# Design review: a minibinder against Nocardia Soj

## The starting interface

The starting design was a 79-residue minibinder against Soj, a chromosome-partitioning ATPase from Nocardia.

Target sequence: MEGLGLVELRSETSSGQRTGSVEVVGPLGAAQPANAAADEDGFDWLGRTRAGRVLRLERPQRIWEAERAPGRSRPYVVATFNLKGGVGKTTTTAALAEILSAEFDKRVLLIDLDPQANLTAMMVGENRAMELDSGDGTLAAIFAAALAGRPAPDVRALIQHEVSPMHAVTTVDLLPASPKLIALQDEMPALRQGEPTAVLARALSGVLEDYDYVLVDCPPNLGPITQNGLRLSDGYLIPTIPDIMSTYGIPPVQAHLRHLAARWGDPLEELGVVVTKYRRSSAVHRTTLEILQANRTLPRLFPTRIPDSNQIAAAAAFTDFGSLRRKYGTGGQFLALRELTADFLATTRITLAWGR

Starting binder sequence: SEEDEEEDARLYDEILKLMLELLSTGDESLEARIMSAVNRVKNPAFRAYLRKAAEAMFRLLQEFKDSIRDGSPVDFQIH

The two are predicted to dock like this:
Amino acid sequence: MEGLGLVELRSETSSGQRTGSVEVVGPLGAAQPANAAADEDGFDWLGRTRAGRVLRLERPQRIWEAERAPGRSRPYVVATFNLKGGVGKTTTTAALAEILSAEFDKRVLLIDLDPQANLTAMMVGENRAMELDSGDGTLAAIFAAALAGRPAPDVRALIQHEVSPMHAVTTVDLLPASPKLIALQDEMPALRQGEPTAVLARALSGVLEDYDYVLVDCPPNLGPITQNGLRLSDGYLIPTIPDIMSTYGIPPVQAHLRHLAARWGDPLEELGVVVTKYRRSSAVHRTTLEILQANRTLPRLFPTRIPDSNQIAAAAAFTDFGSLRRKYGTGGQFLALRELTADFLATTRITLAWGR
Amino acid sequence: SEEDEEEDARLYDEILKLMLELLSTGDESLEARIMSAVNRVKNPAFRAYLRKAAEAMFRLLQEFKDSIRDGSPVDFQIH
């Protein structure tokens, strides 16, 4: 396995010796994800290598990125997105954030762009979510100000600190959603100043560097609010139930996001498909996974299979379950989410190295 | 029956591969092949489910074509 792709690691990181600057892993586009996770020491962080890319190119400075300074780290910004709703996107996003915080000592910002506000309710509770919405304490205020031609509000005042009902989760913050985003999305084409897709990134100028990771929970559409989330992001994950209804949207989304990224002038990495609500007994699920893994034009699959589980579904409740293992499931469900989180960390470390 | 279930499983495999190929290549001749395979599915509920998926995919593809042609926004949500 050696779809080296990335790692490249890759030569800059370890030897200090230049290896010829460009290494292309070949025409595969996407390595087989199952092969990518075969060995813990040889963890295949090369499971997705972008063919033809110059792996040592510096990434452009993002709209939200503050002036670079010595000792300042750059967060990795990841959107979670699928055109199909109900694929376990919100729970996957929340679990990543909580495990990154409690198990991997990372500072995480959650940005909830979904007007249903399920992530917001999960992380601060339904009562608090309603208070924030009523008091204009959500990110809807950012879009509303832009549409009115007013200065952006102080985003730091909108951020909810140390969210999650879980006592062990102490480094997760949230920029909350609101149902008002539905109407605001419809109004965004009438924005009179600036690009409709850059509103959030401009408002977050200098803010994201407080974090190691930023996870953006996108609604299941490609409208202007979703594009604000994607334009912010270094990469995206595709949570997917392995059935035909949840997967046929993947190829056109890939094509559209490549088009948008090219138009914006910023790279947007396909980090991979996260298999959710998996039922081992389902022939549909097994067949779909085999086809997705064999198709070289699709994003790689993360090796973890998040099971279809009532315990994972119940994790949306705003209560202290005592431990993340109890919250997400003691029958192996939490361990699957932890393994996904470890693989996510490894994947994003490779991409950051390339960006340097 | 077991034979019907095995054939429906084979048809599911064929249909998904054809749909992914259509989406990758834009080869509209694959639409008829997809619908022919859907129509051969024996289980009526499964056939209806696959027809819904295929028809939704054809609409998605058409929305992408319209967006390229005249700049119409792509505002998909898969239900």

All structures and binding effects here were computed, and experiments might show otherwise.

Helix 1 of the binder lay against target I244, Y248 and I291, with binder Y12 hydrogen-bonded to target T288 and the backbone of I244. Helix 3 crossed target M245, Y248, P252 and H256, and the C-terminal loop reached target L83 and K84.

Each trial mutated the reference, meaning the best binder so far, and was compared with it.

## Helix 3 and the surface around target Y248

Trial 1 combined A56G and F64I in helix 3, where A56 had rested on target Y248 and F64 on target P252 and H256. The pair was predicted to be strongly affinity-enhancing and became the reference. I64 kept the same partners, while G56 only grazed Y248. Binder A53 gained target Y248 and binder I68 gained target H259, though helix 1 gave up some packing. Smaller side chains may have let helix 3 settle better, but neither mutation was tested alone.

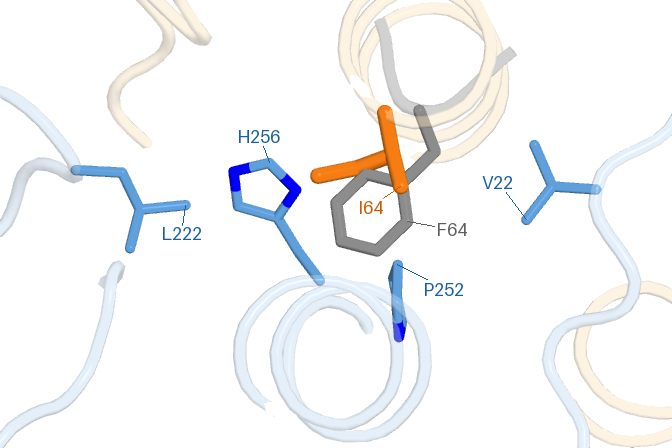
F64I with target V22, L222, P252 and H256, the old binder overlaid on the new pose, showing the old side chain in gray, the new in orange and the target's in blue. The close-ups each come from a single predicted structure, whose polar contacts are dashed; the text counts only contacts that most of the models share.

Trial 2 made M19L in helix 1, where methionine had spanned target I244 and Y248. The predicted affinity trailed that of the reference by a wide margin. L19 held I244 but lost Y248, suggesting that leucine, although similarly hydrophobic, was too short to bridge them.

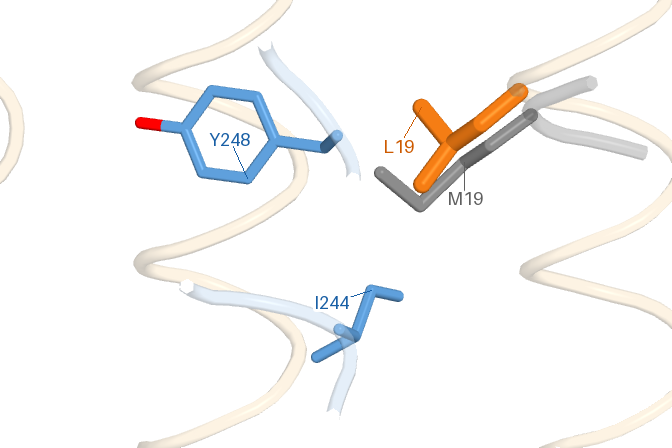
M19L beside target I244 and Y248.

Trial 3 paired A53T with I64W in helix 3. A53 had sat against target I244, M245 and Y248, and I64 against target P252 and H256. The predicted outcome was a large loss of affinity. The variant could not be placed reliably, so its contacts were unknown. Both mutations added bulk at the interface, and either might have crowded it.

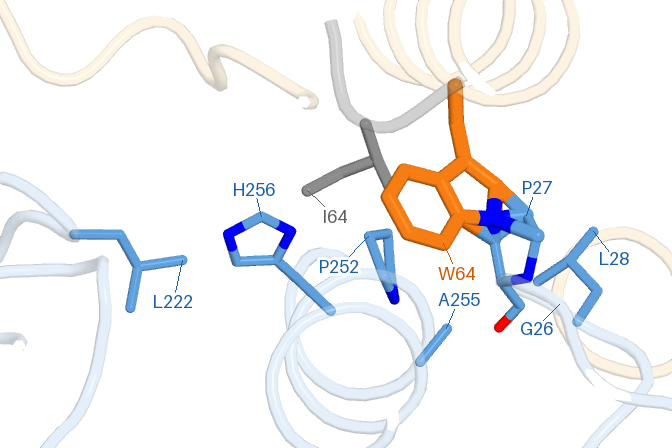
I64W with target residues including L222, P252, A255 and H256.

Trial 4 introduced I68Y further along helix 3, where isoleucine had touched target H259. With this mutation, engagement was expected to be severely impaired. Y68 found no lasting partner and the binder shifted. Helix 1 picked up contacts, but binder A53, L60 and I64 lost target Y248, L83 and H256, respectively. The larger ring may have unseated helix 3.

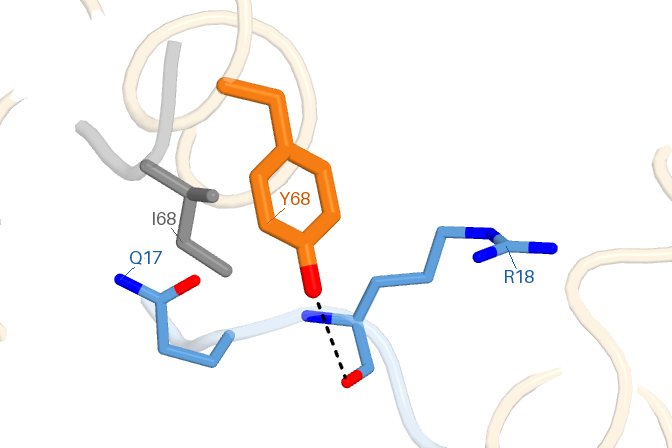
I68Y with target Q17 and R18, the old binder overlaid on the new pose.

## The helical face and the C-terminal loop

Trial 5 made L16F and K17G in helix 1. L16 had contacted target I244, T288 and I291, and K17 had also leaned on I291. The variant was predicted to engage far less tightly than the reference. F16 kept its partners, G17 made no stable contact, and binder Y49 gained a hydrogen bond to the backbone of target M245. Lost packing, glycine's weak helix propensity or an awkward ring could each have contributed.

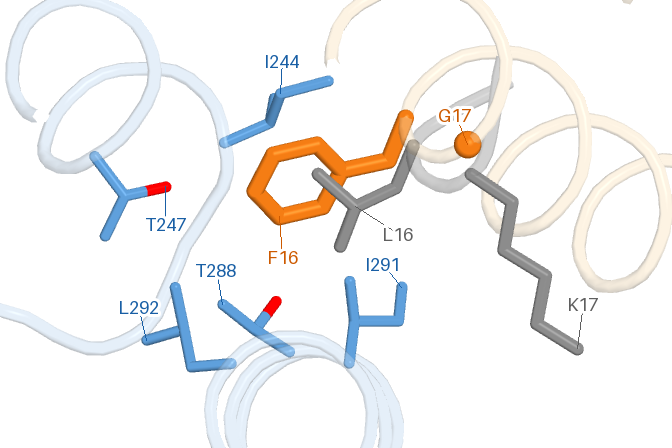
L16F and K17G with target I244, T247, T288, I291 and L292.

Trial 6 combined A53L, at the helix 3 site facing target I244, M245 and Y248, with F76Y in the loop, where F76 had only brushed target L83, P220, N221 and Y248. The pair was modelled as strongly affinity-reducing. No dependable pose emerged. As in trial 3, enlarging A53 was a plausible cause, but it again came with another mutation.

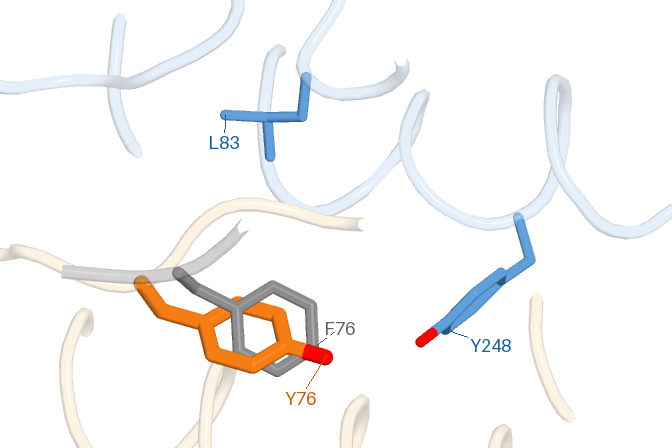
F76Y with target L83 and Y248.

Trial 7 made H79Q at the binder's C-terminus, where histidine had lightly touched target K84. The computed affinity exceeded that of the reference, and H79Q was carried forward. The pose shifted, but Q79 met K84 just as lightly, so the contacts did not explain the gain.

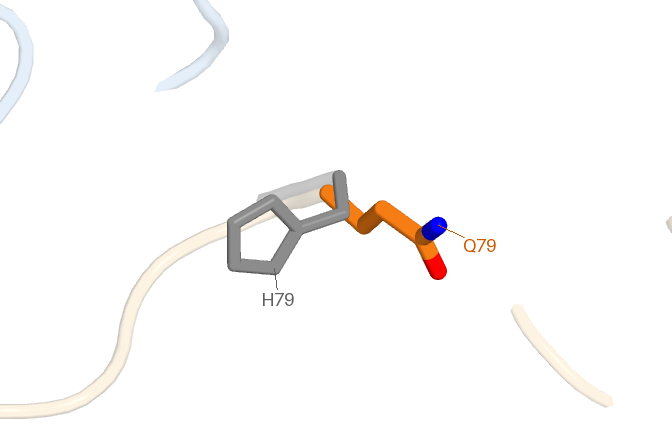
H79Q, with no target residue near enough to be drawn.

Trial 8 paired Y12S in helix 1 with Y49L in helix 3. Besides making its hydrogen bonds, Y12 had lain against target I244, V284 and T287, while Y49 had covered target I244 and M245. The prediction was a large loss of affinity. The binder had no reliable placement. Serine was probably too short to replace tyrosine's packing and hydrogen bonds, although Y49L may have shared the blame.

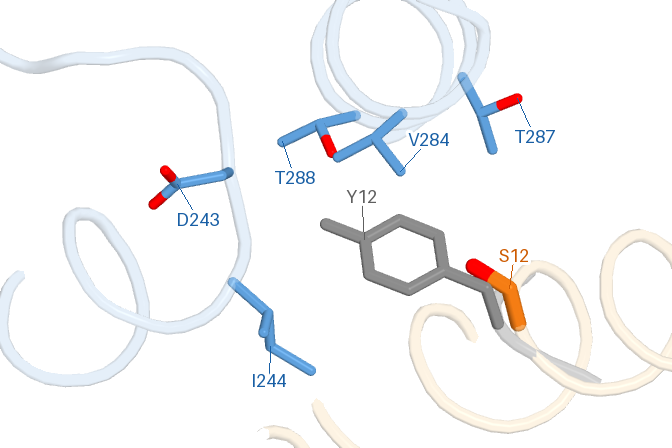
Y12S with target D243, I244, V284, T287 and T288, the variant overlaid on the earlier design's pose.

Trial 9 introduced I78E in the loop, where isoleucine had nestled among target L83, K84, M245 and Y248. Engagement was expected to be greatly impaired. In a shifted pose, E78 formed a salt bridge with K84 but lost its other partners. The charge pair apparently could not repay the lost hydrophobic packing, even with binder F76 now against target L83.

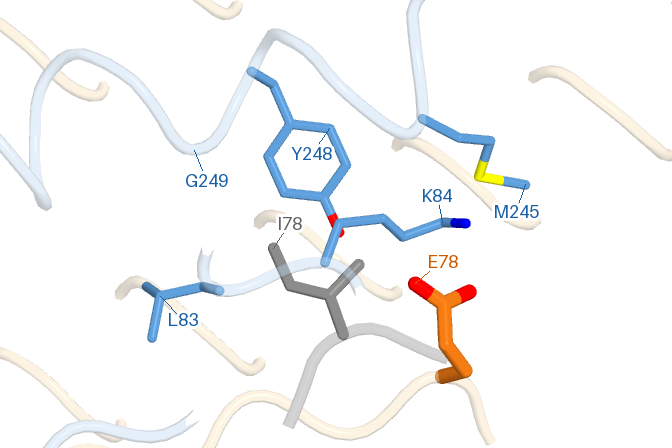
I78E among target L83, K84, M245, Y248 and G249.

## Along the target helix from M245 to H256

Trial 10 combined M57A and I64L in helix 3. M57 had contacted target Y248, and I64 target P252, V253 and H256. The variant was predicted to engage about as tightly as the reference and was not adopted. A57 still met Y248, and L64 kept P252 and H256. The binder shifted, losing contacts to target M245 and H259 while helix 1 gained others, which may have balanced out.

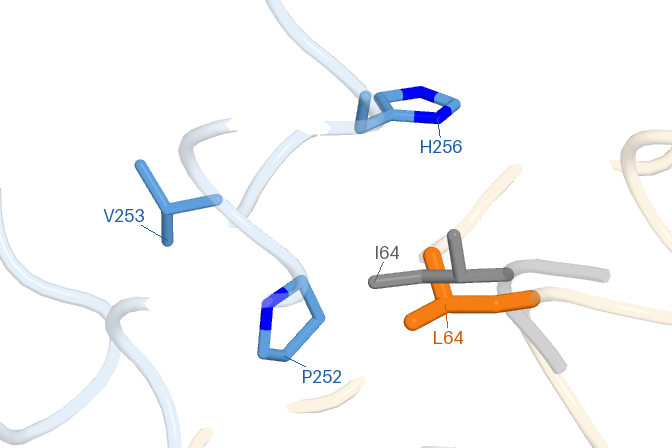
I64L with target P252, V253 and H256.

Trial 11 made K52Y in helix 3, where lysine had rested on target M245. The mutation was predicted to be roughly affinity-neutral, and the reference stood. Y52 also lay on M245, with contacts both gained and lost elsewhere. The ring seemingly offered little beyond what lysine's hydrocarbon stem supplied.

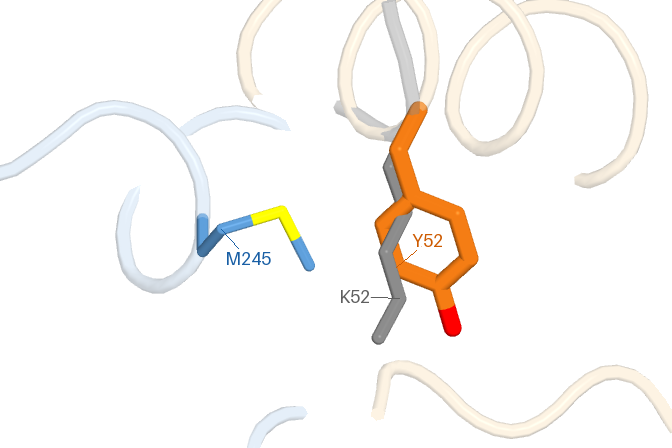
K52Y beside target M245.

Trial 12 paired L23I in helix 1 with I78L in the loop. L23 had touched target P251 and P252, and I78 target L83, K84, M245 and Y248. The modelled affinity fell short of the reference's. I23 retained the prolines, whereas L78 lost M245. Together with I78E, this hinted that isoleucine's shape suited position 78, though a β-branched residue at 23 might also have strained the helix.

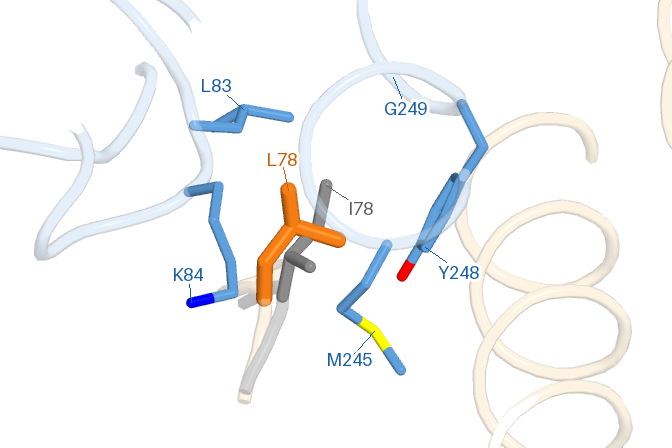
I78L among target L83, K84, M245, Y248 and G249.

## Helix 1 and its neighbours

Trial 13 made D13L and M19F. D13 had contacted target T287, and M19 target I244 and Y248. The prediction was essentially no change in affinity, and neither mutation was kept. The pose shifted, L13 added target I291, and F19 held both of methionine's partners. This fitted the idea that position 19 needed to reach Y248, although opposing effects of the mutations could have cancelled.

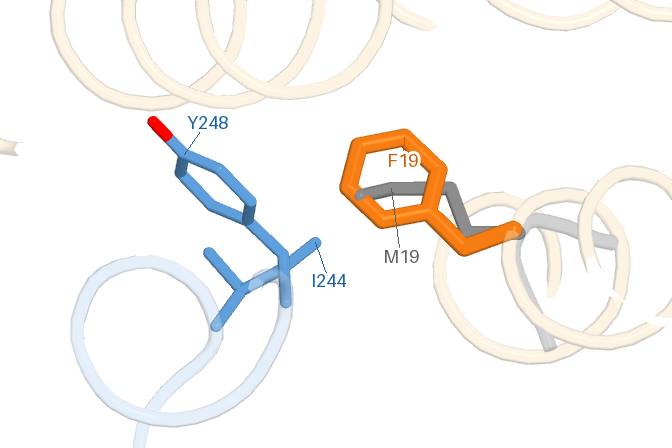
M19F beside target I244 and Y248.

Trial 14 combined D13A and L23G, replacing side chains that had met target T287 and target P251 and P252, respectively. Engagement was expected to be enhanced, and this variant became the reference. A13 and G23 only skimmed the target. However, binder S24 gained a hydrogen bond to target T297, binder L20 reached target P251 and binder M57 reached target P252, while binder K52 and A53 lost target M245. Trimming may have let neighbouring residues approach, but neither mutation could be credited alone.

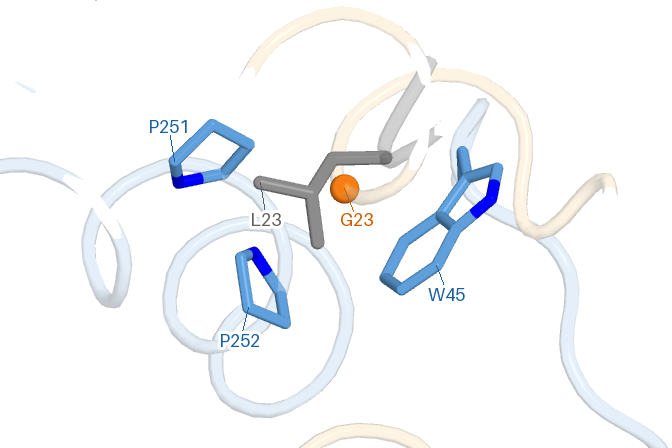
L23G with target W45, P251 and P252, the old binder overlaid on the new pose.

Trial 15 paired L20K in helix 1 with K52M in helix 3. L20 had sat on target P251, and K52 had only grazed target M245. The variant was predicted to engage less tightly than the reference. K20 instead lay against target I291, L292 and L298 and hydrogen-bonded to the I291 backbone, while M52 remained peripheral. Hydrogen bonds from binder S24 to target T297 and from binder S67 to target H256 disappeared, perhaps outweighing the new contacts.

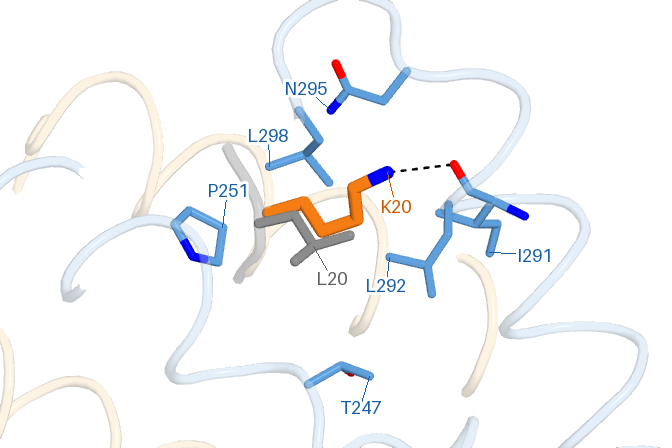
L20K with target T247, P251, I291, L292, N295 and L298.

## The whole interface

The best design was that of trial 14, carrying D13A, L23G, A56G, F64I and H79Q. Its predicted binding was far better than the start's, and its interface was modelled with confidence.

Final binder sequence: SEEDEEEDARLYAEILKLMLELGSTGDESLEARIMSAVNRVKNPAFRAYLRKAAEGMFRLLQEIKDSIRDGSPVDFQIQ

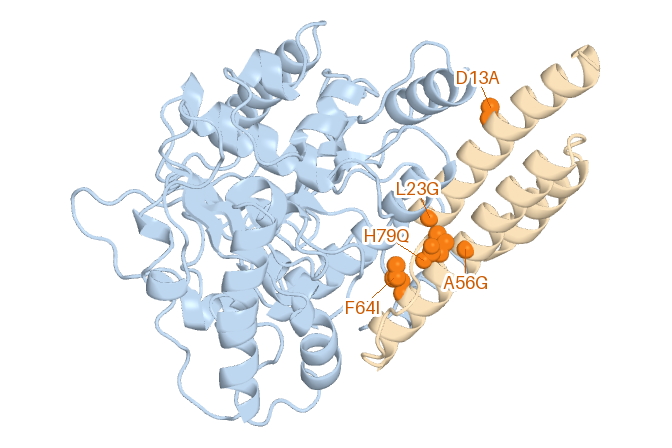
The final complex, with the target in pale blue, the binder in pale orange and side chains that differ from the start as orange spheres.

The predictions favored a largely hydrophobic binder face over target I244, Y248 and P252. On helix 1, that meant Y12 for packing and hydrogen bonds, L16 and K17 against target I291, leucine at 20, and a nonpolar residue at 19 long enough to reach target Y248. On helix 3, they favored Y49 and a small residue at 53 near target I244, with aliphatic side chains at 64 and 68 along target P252 to H259. In the loop, I78 supplied packing around target L83, and glutamine was preferred to histidine at 79 for unclear reasons. Binder S24 and S67 added hydrogen bonds.

Small residues at binder positions 13, 23 and 56 were favored, though only tested in pairs, and position 52 tolerated an aromatic ring. The clearest things to avoid were leucine at 19, tyrosine at 68 and glutamate at 78. Paired trials also cautioned against shrinking Y12, enlarging A53, or placing glycine at 17, lysine at 20 or tryptophan at 64.